# Minibinder replacements against an Rsd/AlgQ anti-sigma factor

A tyrosine flanked by acidic side chains marked the site on this target, a bacterial anti-sigma factor of the Rsd/AlgQ family. All structures and binding effects described here were computed, and none was measured in a laboratory.

Target sequence: MSPHFGLMDETKMSKVDALLLRCKLHWRCGVRRMRDNKAGTGLATLYDALLSAMRWYILTYLHQELGDNGEEKLENERFVFSLLRRAGILDKSFDLKFIEETVDRALMEEDISSEQARVITQLEQFLTRIGVLPFDGAQLPPEDPATF

Starting 68-residue minibinder: MTREEQIVEFLSEKAKKALEEAKKKGKIVIRIPIDPNNRQDRVLFAIGIEDIRNLPPERLVVFLYEPR

The predicted pose of the binder on its target:
Amino acid sequence: MSPHFGLMDETKMSKVDALLLRCKLHWRCGVRRMRDNKAGTGLATLYDALLSAMRWYILTYLHQELGDNGEEKLENERFVFSLLRRAGILDKSFDLKFIEETVDRALMEEDISSEQARVITQLEQFLTRIGVLPFDGAQLPPEDPATF
Amino acid sequence: MTREEQIVEFLSEKAKKALEEAKKKGKIVIRIPIDPNNRQDRVLFAIGIEDIRNLPPERLVVFLYEPR
Repeated sequence: MSPHFGLMDETKMSKVDALLLRCKLHWRCGVRRMRDNKAGTGLATLYDALLSAMRWYILTYLHQELGDNGEEKLENERFVFSLLRRAGILDKSFDLKFIEETVDRALMEEDISSEQARVITQLEQFLTRIGVLPFDGAQLPPEDPATF
Repeated sequence: MTREEQIVEFLSEKAKKALEEAKKKGKIVIRIPIDPNNRQDRVLFAIGIEDIRNLPPERLVVFLYEPR
């Protein structure tokens, strides 16, 4: 079962469609958690959204760069970052190092509340640049309030 | 360390109690492989624990993380 808490079934979708939907679901959830003072789990959720978006972008626009076993290569985040950097999609306008360090701190249960605004700004700008944002949240399955 | 003991190390006390209640009631147990040194695996664990934090026992779908 996916950590999207049953809002999607990846086995019944194309990989491209699943990555984009996963990104949107976790963007919505992660932003809500950040606003609700759950910054650590909010950032973890947003980091998954970021990786899903990057993988979606690669499969959509850079699939020729993958060759054989491309789907296995996409599971490796270092491969994803390297490919997007070579393609010019990851550049100085997005501080990926800041995001990585902050999520590692959150996973160590450190308080990252003071980084919330910068995290959201960085992610919003990047996701807008690659075509994920904006999207109409009404097009997404509704969240189960018991999982907030 | 047994597989079950390794899984429990990554659960909060609330999740551990929910797991024990689910086992007693015969709820569905979901096993997810996890490498505790892999960031993406730890991210998915953190998300999953937050998703189930406030579920009532009758709706609980339990995440059991297994070392890869």

The binder initially met the target mainly through its second helix, with binder Arg39 against that tyrosine, target Tyr47. Each round made replacements in the parent sequence, meaning the best binder so far, and only a predicted improvement was carried forward.

## Round 1: Ile30Leu/Arg42Phe/Glu50Tyr/Leu55Pro

Binder Arg42 hydrogen-bonded to the backbone of target Leu107, Glu50 paired with target Lys38, and Leu55 lay against target Phe5 and Ala146. Binder Ile30, in the first strand, had no steady contact.

When binding was modelled, the result was a large loss relative to the parent sequence. No reliable pose emerged, possibly because aromatic rings could not replace the polar links, though no replacement was tested alone.

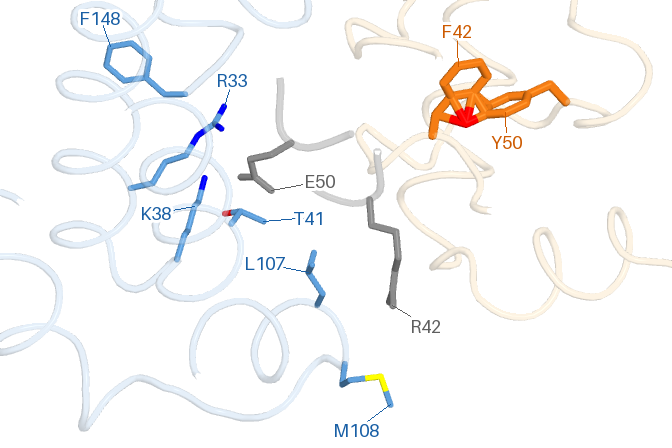
Glu50Tyr and Arg42Phe on the earlier pose near target Arg33, Lys38 and Leu107, with old side chains gray, new ones orange and target residues blue. Each close-up shows one of several predicted models, with close polar atoms joined by dashes; only those that persist from model to model count as bonds in the text.

## Round 2: Arg39Phe/Arg42Gln

Binder Arg39 hydrogen-bonded to target Tyr47 and formed salt bridges with target Glu77, Glu100 and Asp104, while Arg42 held target Leu107.

Relative to the parent sequence, the pair made a far poorer predicted binder. Its placement was uncertain, and removing positive charge beside an acidic patch was a plausible cause.

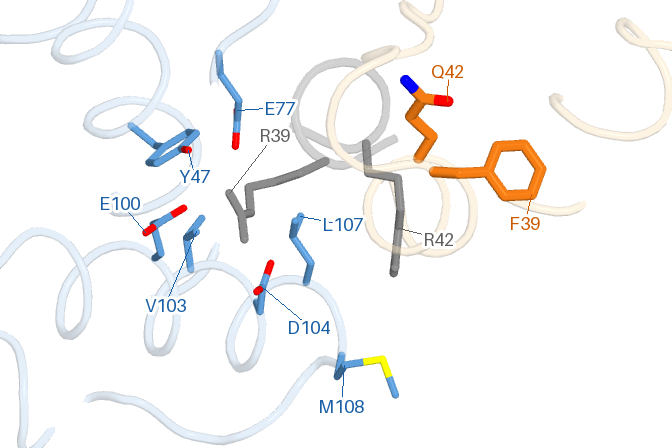
Arg39Phe and Arg42Gln on the earlier pose, near target Tyr47, Glu100, Asp104 and Leu107.

## Round 3: Arg39Asp/Leu44Lys/Arg59Lys/Phe63Leu

Binder Arg39 faced the acidic patch, Leu44 touched target Pro3, and loop residue Arg59 paired with target Asp144. Binder Phe63 had no stable partner.

Introducing these replacements was predicted to lower binding sharply. The complex could not be modelled reliably. The target's carboxylates may have repelled the new aspartate, although the other changes could also have contributed.

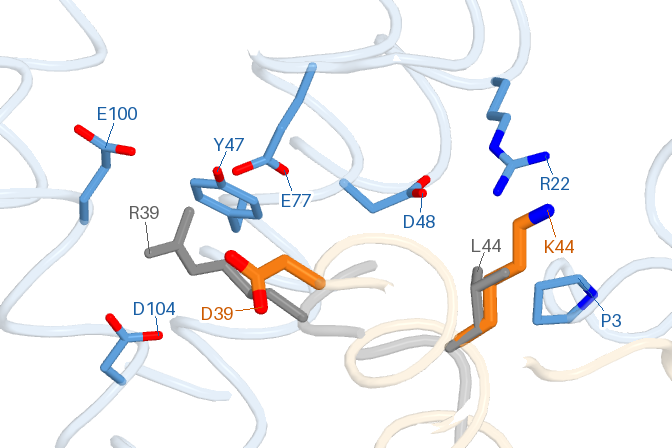
Arg39Asp and Leu44Lys on the earlier pose, near target Pro3, Tyr47, Glu100 and Asp104.

## Round 4: Arg39Lys/Gln40Lys/Val43Ile/Leu44Trp

Along the binder's second helix, Arg39 met the acidic patch, Gln40 hydrogen-bonded to target Arg55, Val43 touched target Ala44 and Leu107, and Leu44 touched target Pro3.

The calculation suggested poorer binding, with no dependable pose. Lysine kept the charge at binder position 39, but a new positive charge near target Arg55 or the added bulk may have interfered.

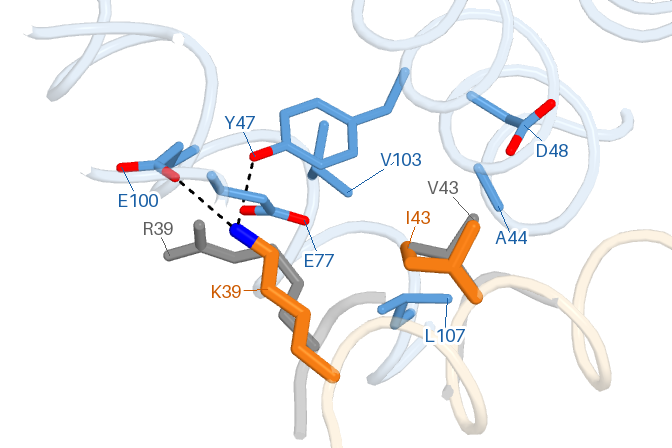
Arg39Lys and Val43Ile with target Ala44, Tyr47, Glu100 and Leu107.

## Round 5: Phe63Ile

Phe63, in the binder's second strand, made no lasting contact with the target.

The variant was predicted to bind more tightly and became the parent sequence. Binder Ile63 rested against target Met1. A β-branched hydrophobic residue suits a strand, and this one probably fitted the methionine better than the ring had.

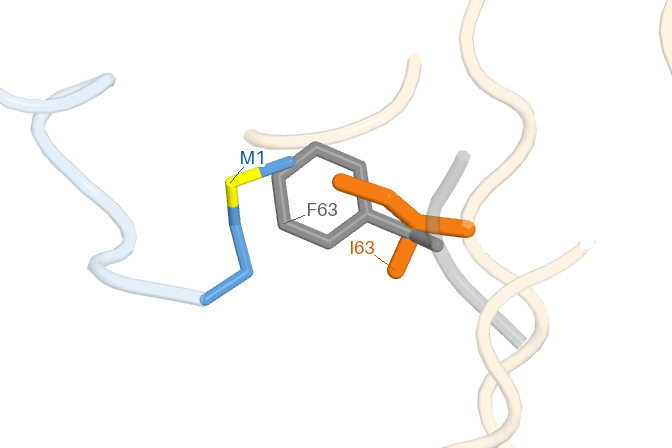
Phe63Ile beside target Met1.

## Round 6: Gln40Arg/Leu44Ile/Ile47Leu/Ile63Val

Binder Gln40 met target Leu51 and Arg55, and Ile47 lay on target Ala44, Thr45 and Asp48. Binder Leu44 and Ile63 touched target Pro3 and Met1, respectively.

According to the prediction, the variant was much worse at holding the target. Its contacts could not be assigned. Repulsion from target Arg55 and altered hydrophobic shapes were both possible causes.

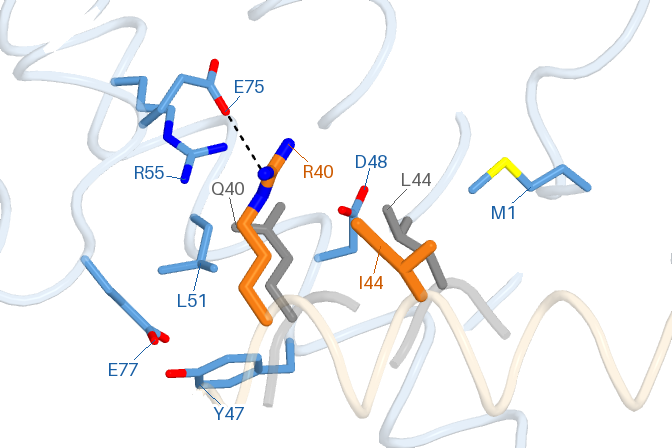
Gln40Arg and Leu44Ile with target Asp48, Leu51, Arg55 and Glu77.

## Round 7: Arg39Gly/Arg42Pro

Binder Arg39 engaged target Tyr47 and the acidic patch, despite lying near target Arg78, and Arg42 gripped target Leu107.

Modelled binding showed a large loss, and no trustworthy pose was found. Besides removing both arginines, the replacements probably weakened the helix, since glycine is flexible and proline interrupts backbone hydrogen bonding.

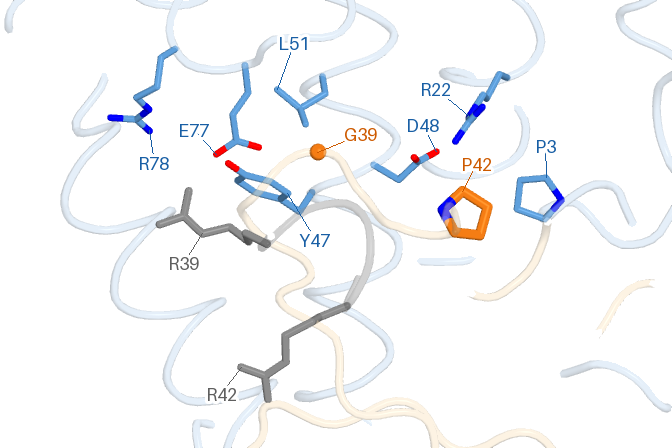
Arg39Gly and Arg42Pro on the earlier pose, near target Tyr47, Glu77 and Arg78.

## Round 8: Gln40Val/Leu44Pro/Glu50Gly/Asp51Asn

Binder Gln40 bonded to target Arg55, and Leu44 touched target Pro3. Binder Glu50 and Asp51 formed salt bridges with target Lys38 and Arg33, respectively.

Compared with the parent sequence, this was a far poorer predicted binder, with no clear placement. Lost charge pairing and a disrupted helix were likely contributors that could not be separated.

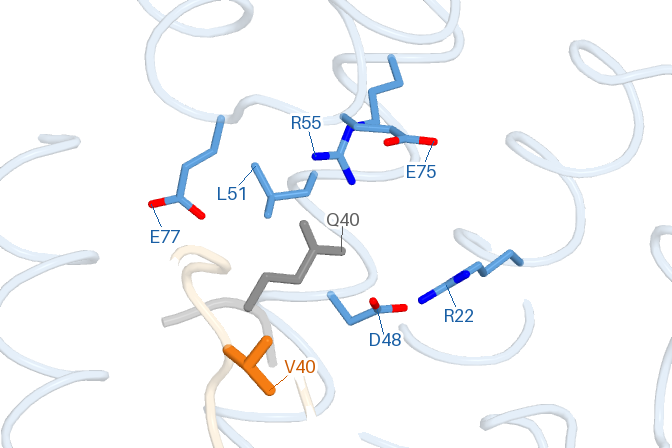
Gln40Val on the earlier pose, near target Leu51, Arg55 and Glu77.

## Round 9: Glu50Asp

Binder Glu50 lay along target Arg33 and Thr41 and paired with target Lys38.

Introducing aspartate was predicted to lower binding greatly, and the pose became uncertain. Because the charge was unchanged, the result suggested that glutamate's longer reach, or its greater preference for helices, mattered here.

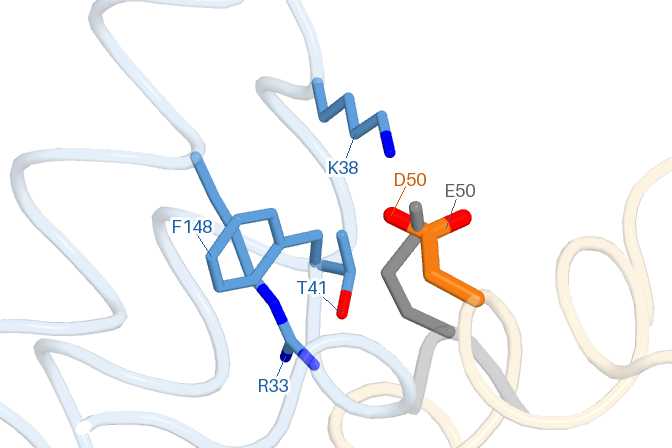
Glu50Asp with target Arg33, Lys38, Thr41 and Phe148.

## Round 10: Arg42Gln

Binder Arg42 leaned on target Leu107 and hydrogen-bonded to its backbone.

The calculation pointed to poorer binding. Binder Gln42 still touched target Leu107, but the hydrogen bond disappeared, as did the contact between binder Ile63 and target Met1. The shorter, neutral side chain probably suited this acidic region less well.

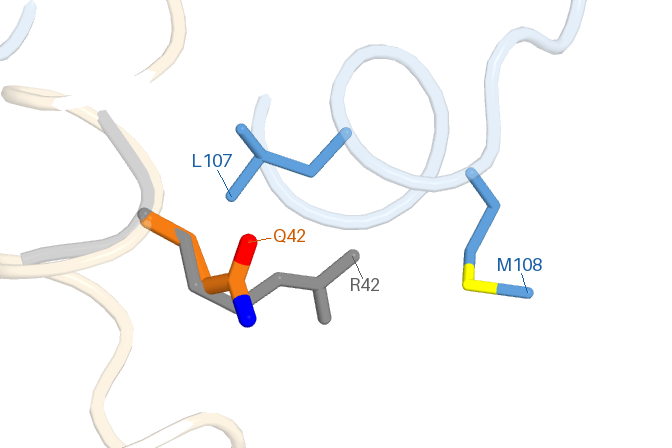
Arg42Gln beside target Leu107 and Met108.

## Round 11: Val61Leu

Val61, in the binder's second strand, had no steady target partner.

The modelled complex bound less tightly than that of the parent sequence. Leucine found no partner either, so the contacts did not explain the loss.

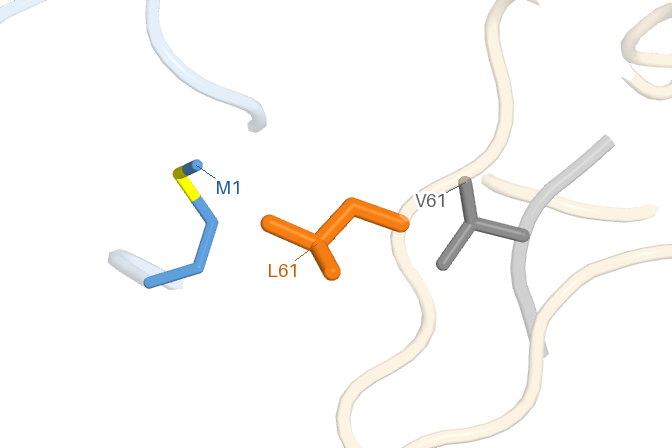
Val61Leu near target Met1, with the old binder laid onto the new pose.

## Round 12: Arg39Gln/Leu44Val/Arg59Glu/Val61Lys

Binder Arg39 met the acidic patch, Leu44 touched target Pro3, and Arg59 paired with target Asp144. Binder Val61 lacked a lasting contact.

The prediction made this variant much worse at holding the target, and gave no reliable pose. Neutralizing one arginine and reversing the other's charge plausibly spoiled the match to the target's acids.

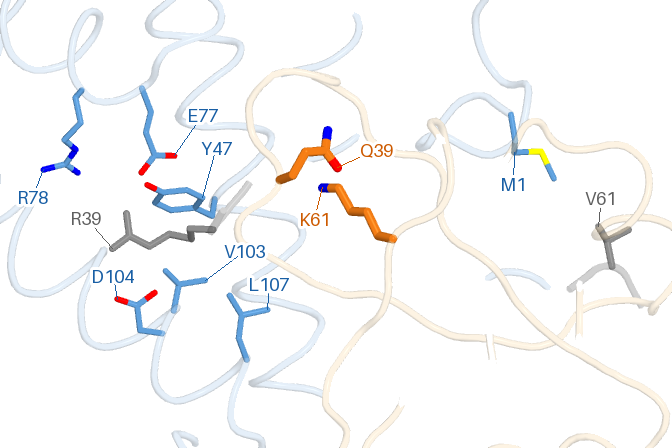
Arg39Gln and Val61Lys on the earlier pose, near target Met1, Tyr47, Glu77 and Asp104.

## Round 13: Ile47Ala/Ile52Val/Arg53Ser/Leu55Tyr

Binder Ile47 covered target Ala44, Thr45 and Asp48, and Ile52 grazed target Phe5. Binder Arg53 sat near the like charge of target Lys38, while Leu55 touched target Phe5 and Ala146.

The computed result was a loss of binding. In a shifted pose, binder Ala47 only brushed target Thr41, Tyr55 met target Met1, and binder Val52 and Ser53 had no steady contacts. Binder Arg39 and Arg42 lost their hydrogen bonds to target Tyr47 and Leu107. Reduced bulk at binder position 47 may have let the helix slip.

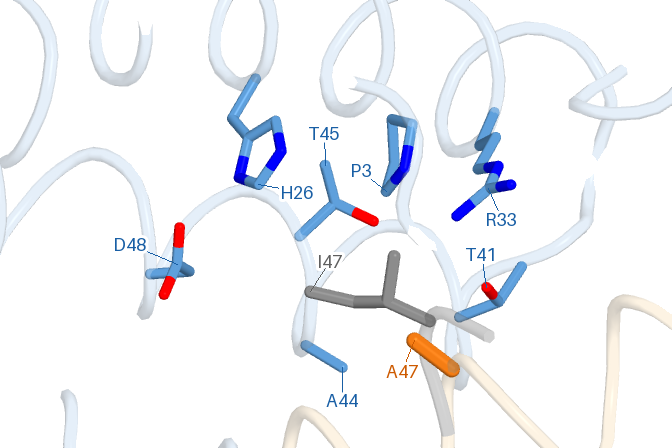
Ile47Ala with target Thr41, Ala44, Thr45 and Asp48.

## Round 14: Asn38Ser/Asp51Glu

Binder Asn38, in the loop before the second helix, had no stable contact, while Asp51 paired with target Arg33.

The pair made a far better predicted binder, which became the parent sequence. Binder Ser38 hydrogen-bonded to target Glu77, and Glu51 kept the salt bridge while reaching target Thr147. Binder Ile7, in the first helix, gained packing against target Asp104, Leu107 and Met108.

These additions apparently outweighed the loss of binder Arg39's polar links to target Tyr47 and Glu77, and of binder Arg42's hydrogen bond to target Leu107. Neither replacement could be credited alone.

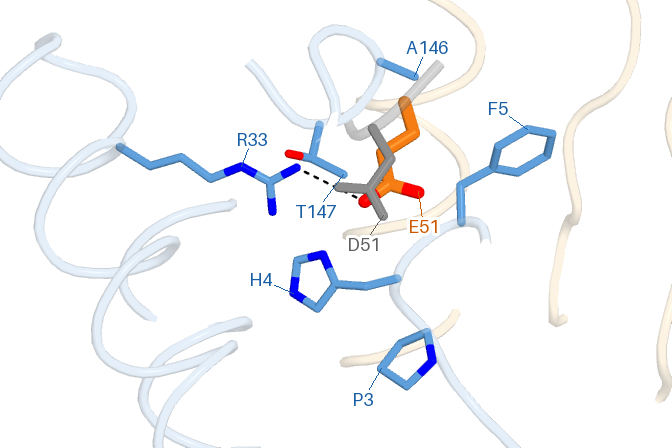
Asp51Glu with target Phe5, Arg33, Ala146 and Thr147.

## Round 15: Ile7Asn/Ile47Leu

Binder Ile7 lay against target Asp104, Leu107 and Met108, and Ile47 against target Ala44 and Thr45.

Introducing the pair was predicted to lower binding steeply, leaving no dependable pose. Polar asparagine probably suited the largely hydrophobic patch poorly, and leucine's different branching may have added to the cost.

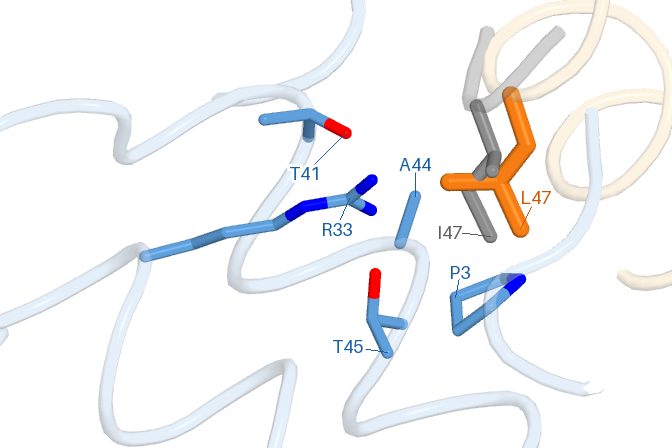
Ile47Leu with target Thr41, Ala44 and Thr45.

## Round 16: Phe45Met

Phe45 sat in the binder's second helix without steadily touching the target.

The calculation suggested essentially unchanged binding, and the parent sequence stayed. Methionine made no steady contact either, consistent with a position outside the interface.

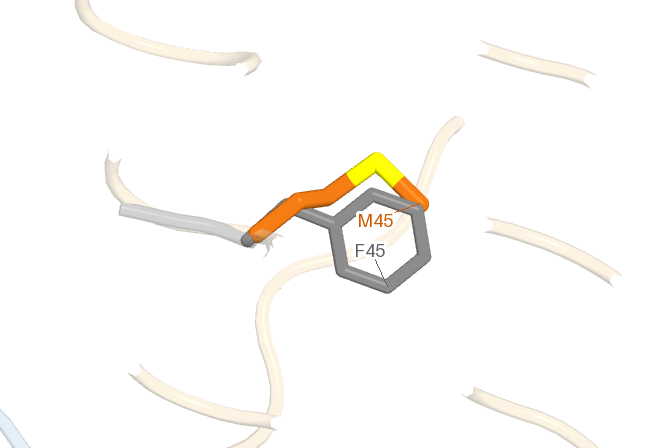
Phe45Met, with no target residue close enough to be drawn.

## Round 17: Gln40His/Val43Ala/Ile52Leu/Leu55Ala

Binder Gln40 hydrogen-bonded to target Asp48 and Arg55 and contacted target Leu51 and Glu77. Binder Val43 touched target Ala44 and Tyr47, Leu55 grazed target Ala146, and binder Ile52 had no steady partner.

The variant was predicted to bind more tightly and became the parent sequence. Binder His40 lost the bond to target Arg55 but kept the other contacts and added packing against target Asp48. Binder Ala43 touched target Ala44, Ala55 still grazed target Ala146, and binder Leu52 remained unengaged.

Binder Arg3 gained contact with target Met108, while binder Ile7 and Phe10 left target Leu107, and Ile7 also left target Asp104. The histidine ring and smaller alanine may have seated the helix better, but neither was isolated.

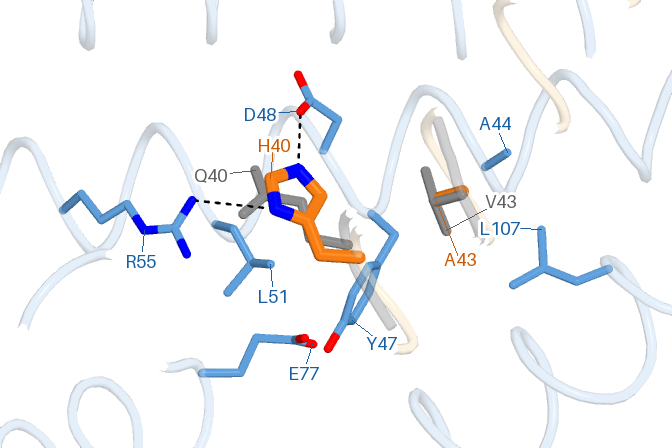
Gln40His and Val43Ala with target Ala44, Tyr47, Asp48, Leu51 and Glu77.

## Round 18: Leu52Ile

Binder Leu52, which had no lasting target contact, reverted to isoleucine.

According to the prediction, the binder was about as good at holding the target, and the parent sequence stayed. Binder Ile52 found no partner, although the first-helix contact changes of round 17 were reversed. That round's gain therefore probably came from among its other replacements.

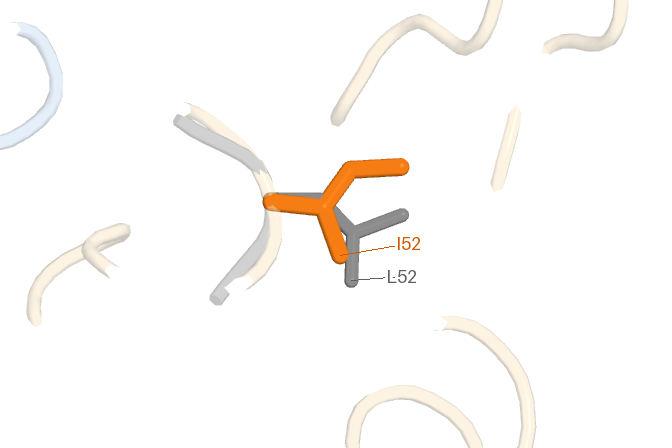
Leu52Ile, with no target residue near enough to be shown.

## Round 19: Ile7Glu/Phe10Val

In the binder's first helix, Ile7 touched target Met108, and Phe10 lay against target Met108 and Glu109.

Modelled binding showed a large loss relative to the parent sequence. Neither new residue held a contact, and binder Arg3 lost target Met108, although binder His40 gained packing against target Tyr47. A carboxylate and a smaller side chain probably dismantled the hydrophobic cover over the methionine.

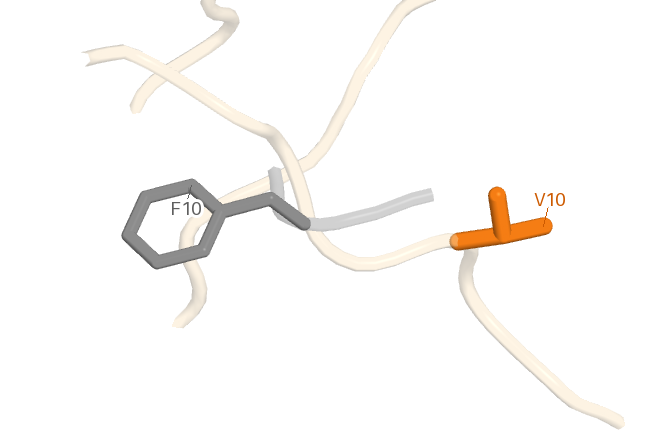
Phe10Val, with the old binder laid onto the new pose and no target residue close enough to be drawn.

## The resulting design

The best design came from round 17 and carried Asn38Ser/Gln40His/Val43Ala/Asp51Glu/Ile52Leu/Leu55Ala/Phe63Ile. It was predicted to bind far better than the starting design, with a confidently modelled interface.

Final sequence: MTREEQIVEFLSEKAKKALEEAKKKGKIVIRIPIDPNSRHDRALFAIGIEELRNAPPERLVVILYEPR

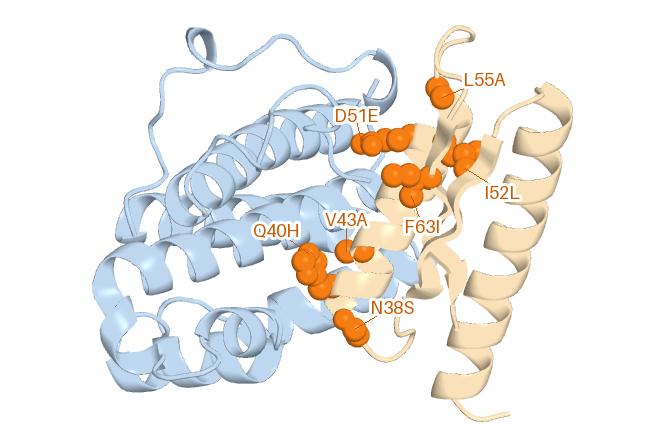
The whole final complex, with the target pale blue, the binder pale orange and side chains that differ from the start as orange spheres.

## What the predictions favored

The favored binder had a second helix whose charges complemented the target's. At one end, binder Arg39 lay against target Tyr47 and paired with target Glu100 and Asp104, while binder Arg42 also paired with Asp104. At the other, binder Glu50 and Glu51 reached target Lys38 and Arg33. Between them, binder Ala43 and Ile47 supplied a small and a branched hydrophobic side chain over target Ala44. Binder Ser38 and His40 provided hydrogen bonds to target Glu77 and Asp48, though these, like Ala43 and Glu51, arrived only in combinations.

Around that helix, the predictions favored bulky hydrophobic residues at binder positions 7 and 10 over target Met108, and isoleucine at binder position 63 against target Met1. Binder Arg59 retained its salt bridge to target Asp144, while binder positions 45 and 52 tolerated the hydrophobic swaps tried.

The clearest replacements to avoid were Glu50Asp, Arg42Gln and Val61Leu, each of which lowered predicted binding alone. The predictions also disfavored combinations that removed binder Arg39, changed binder Ile47, made binder position 7 polar, or put glycine or proline into the second helix.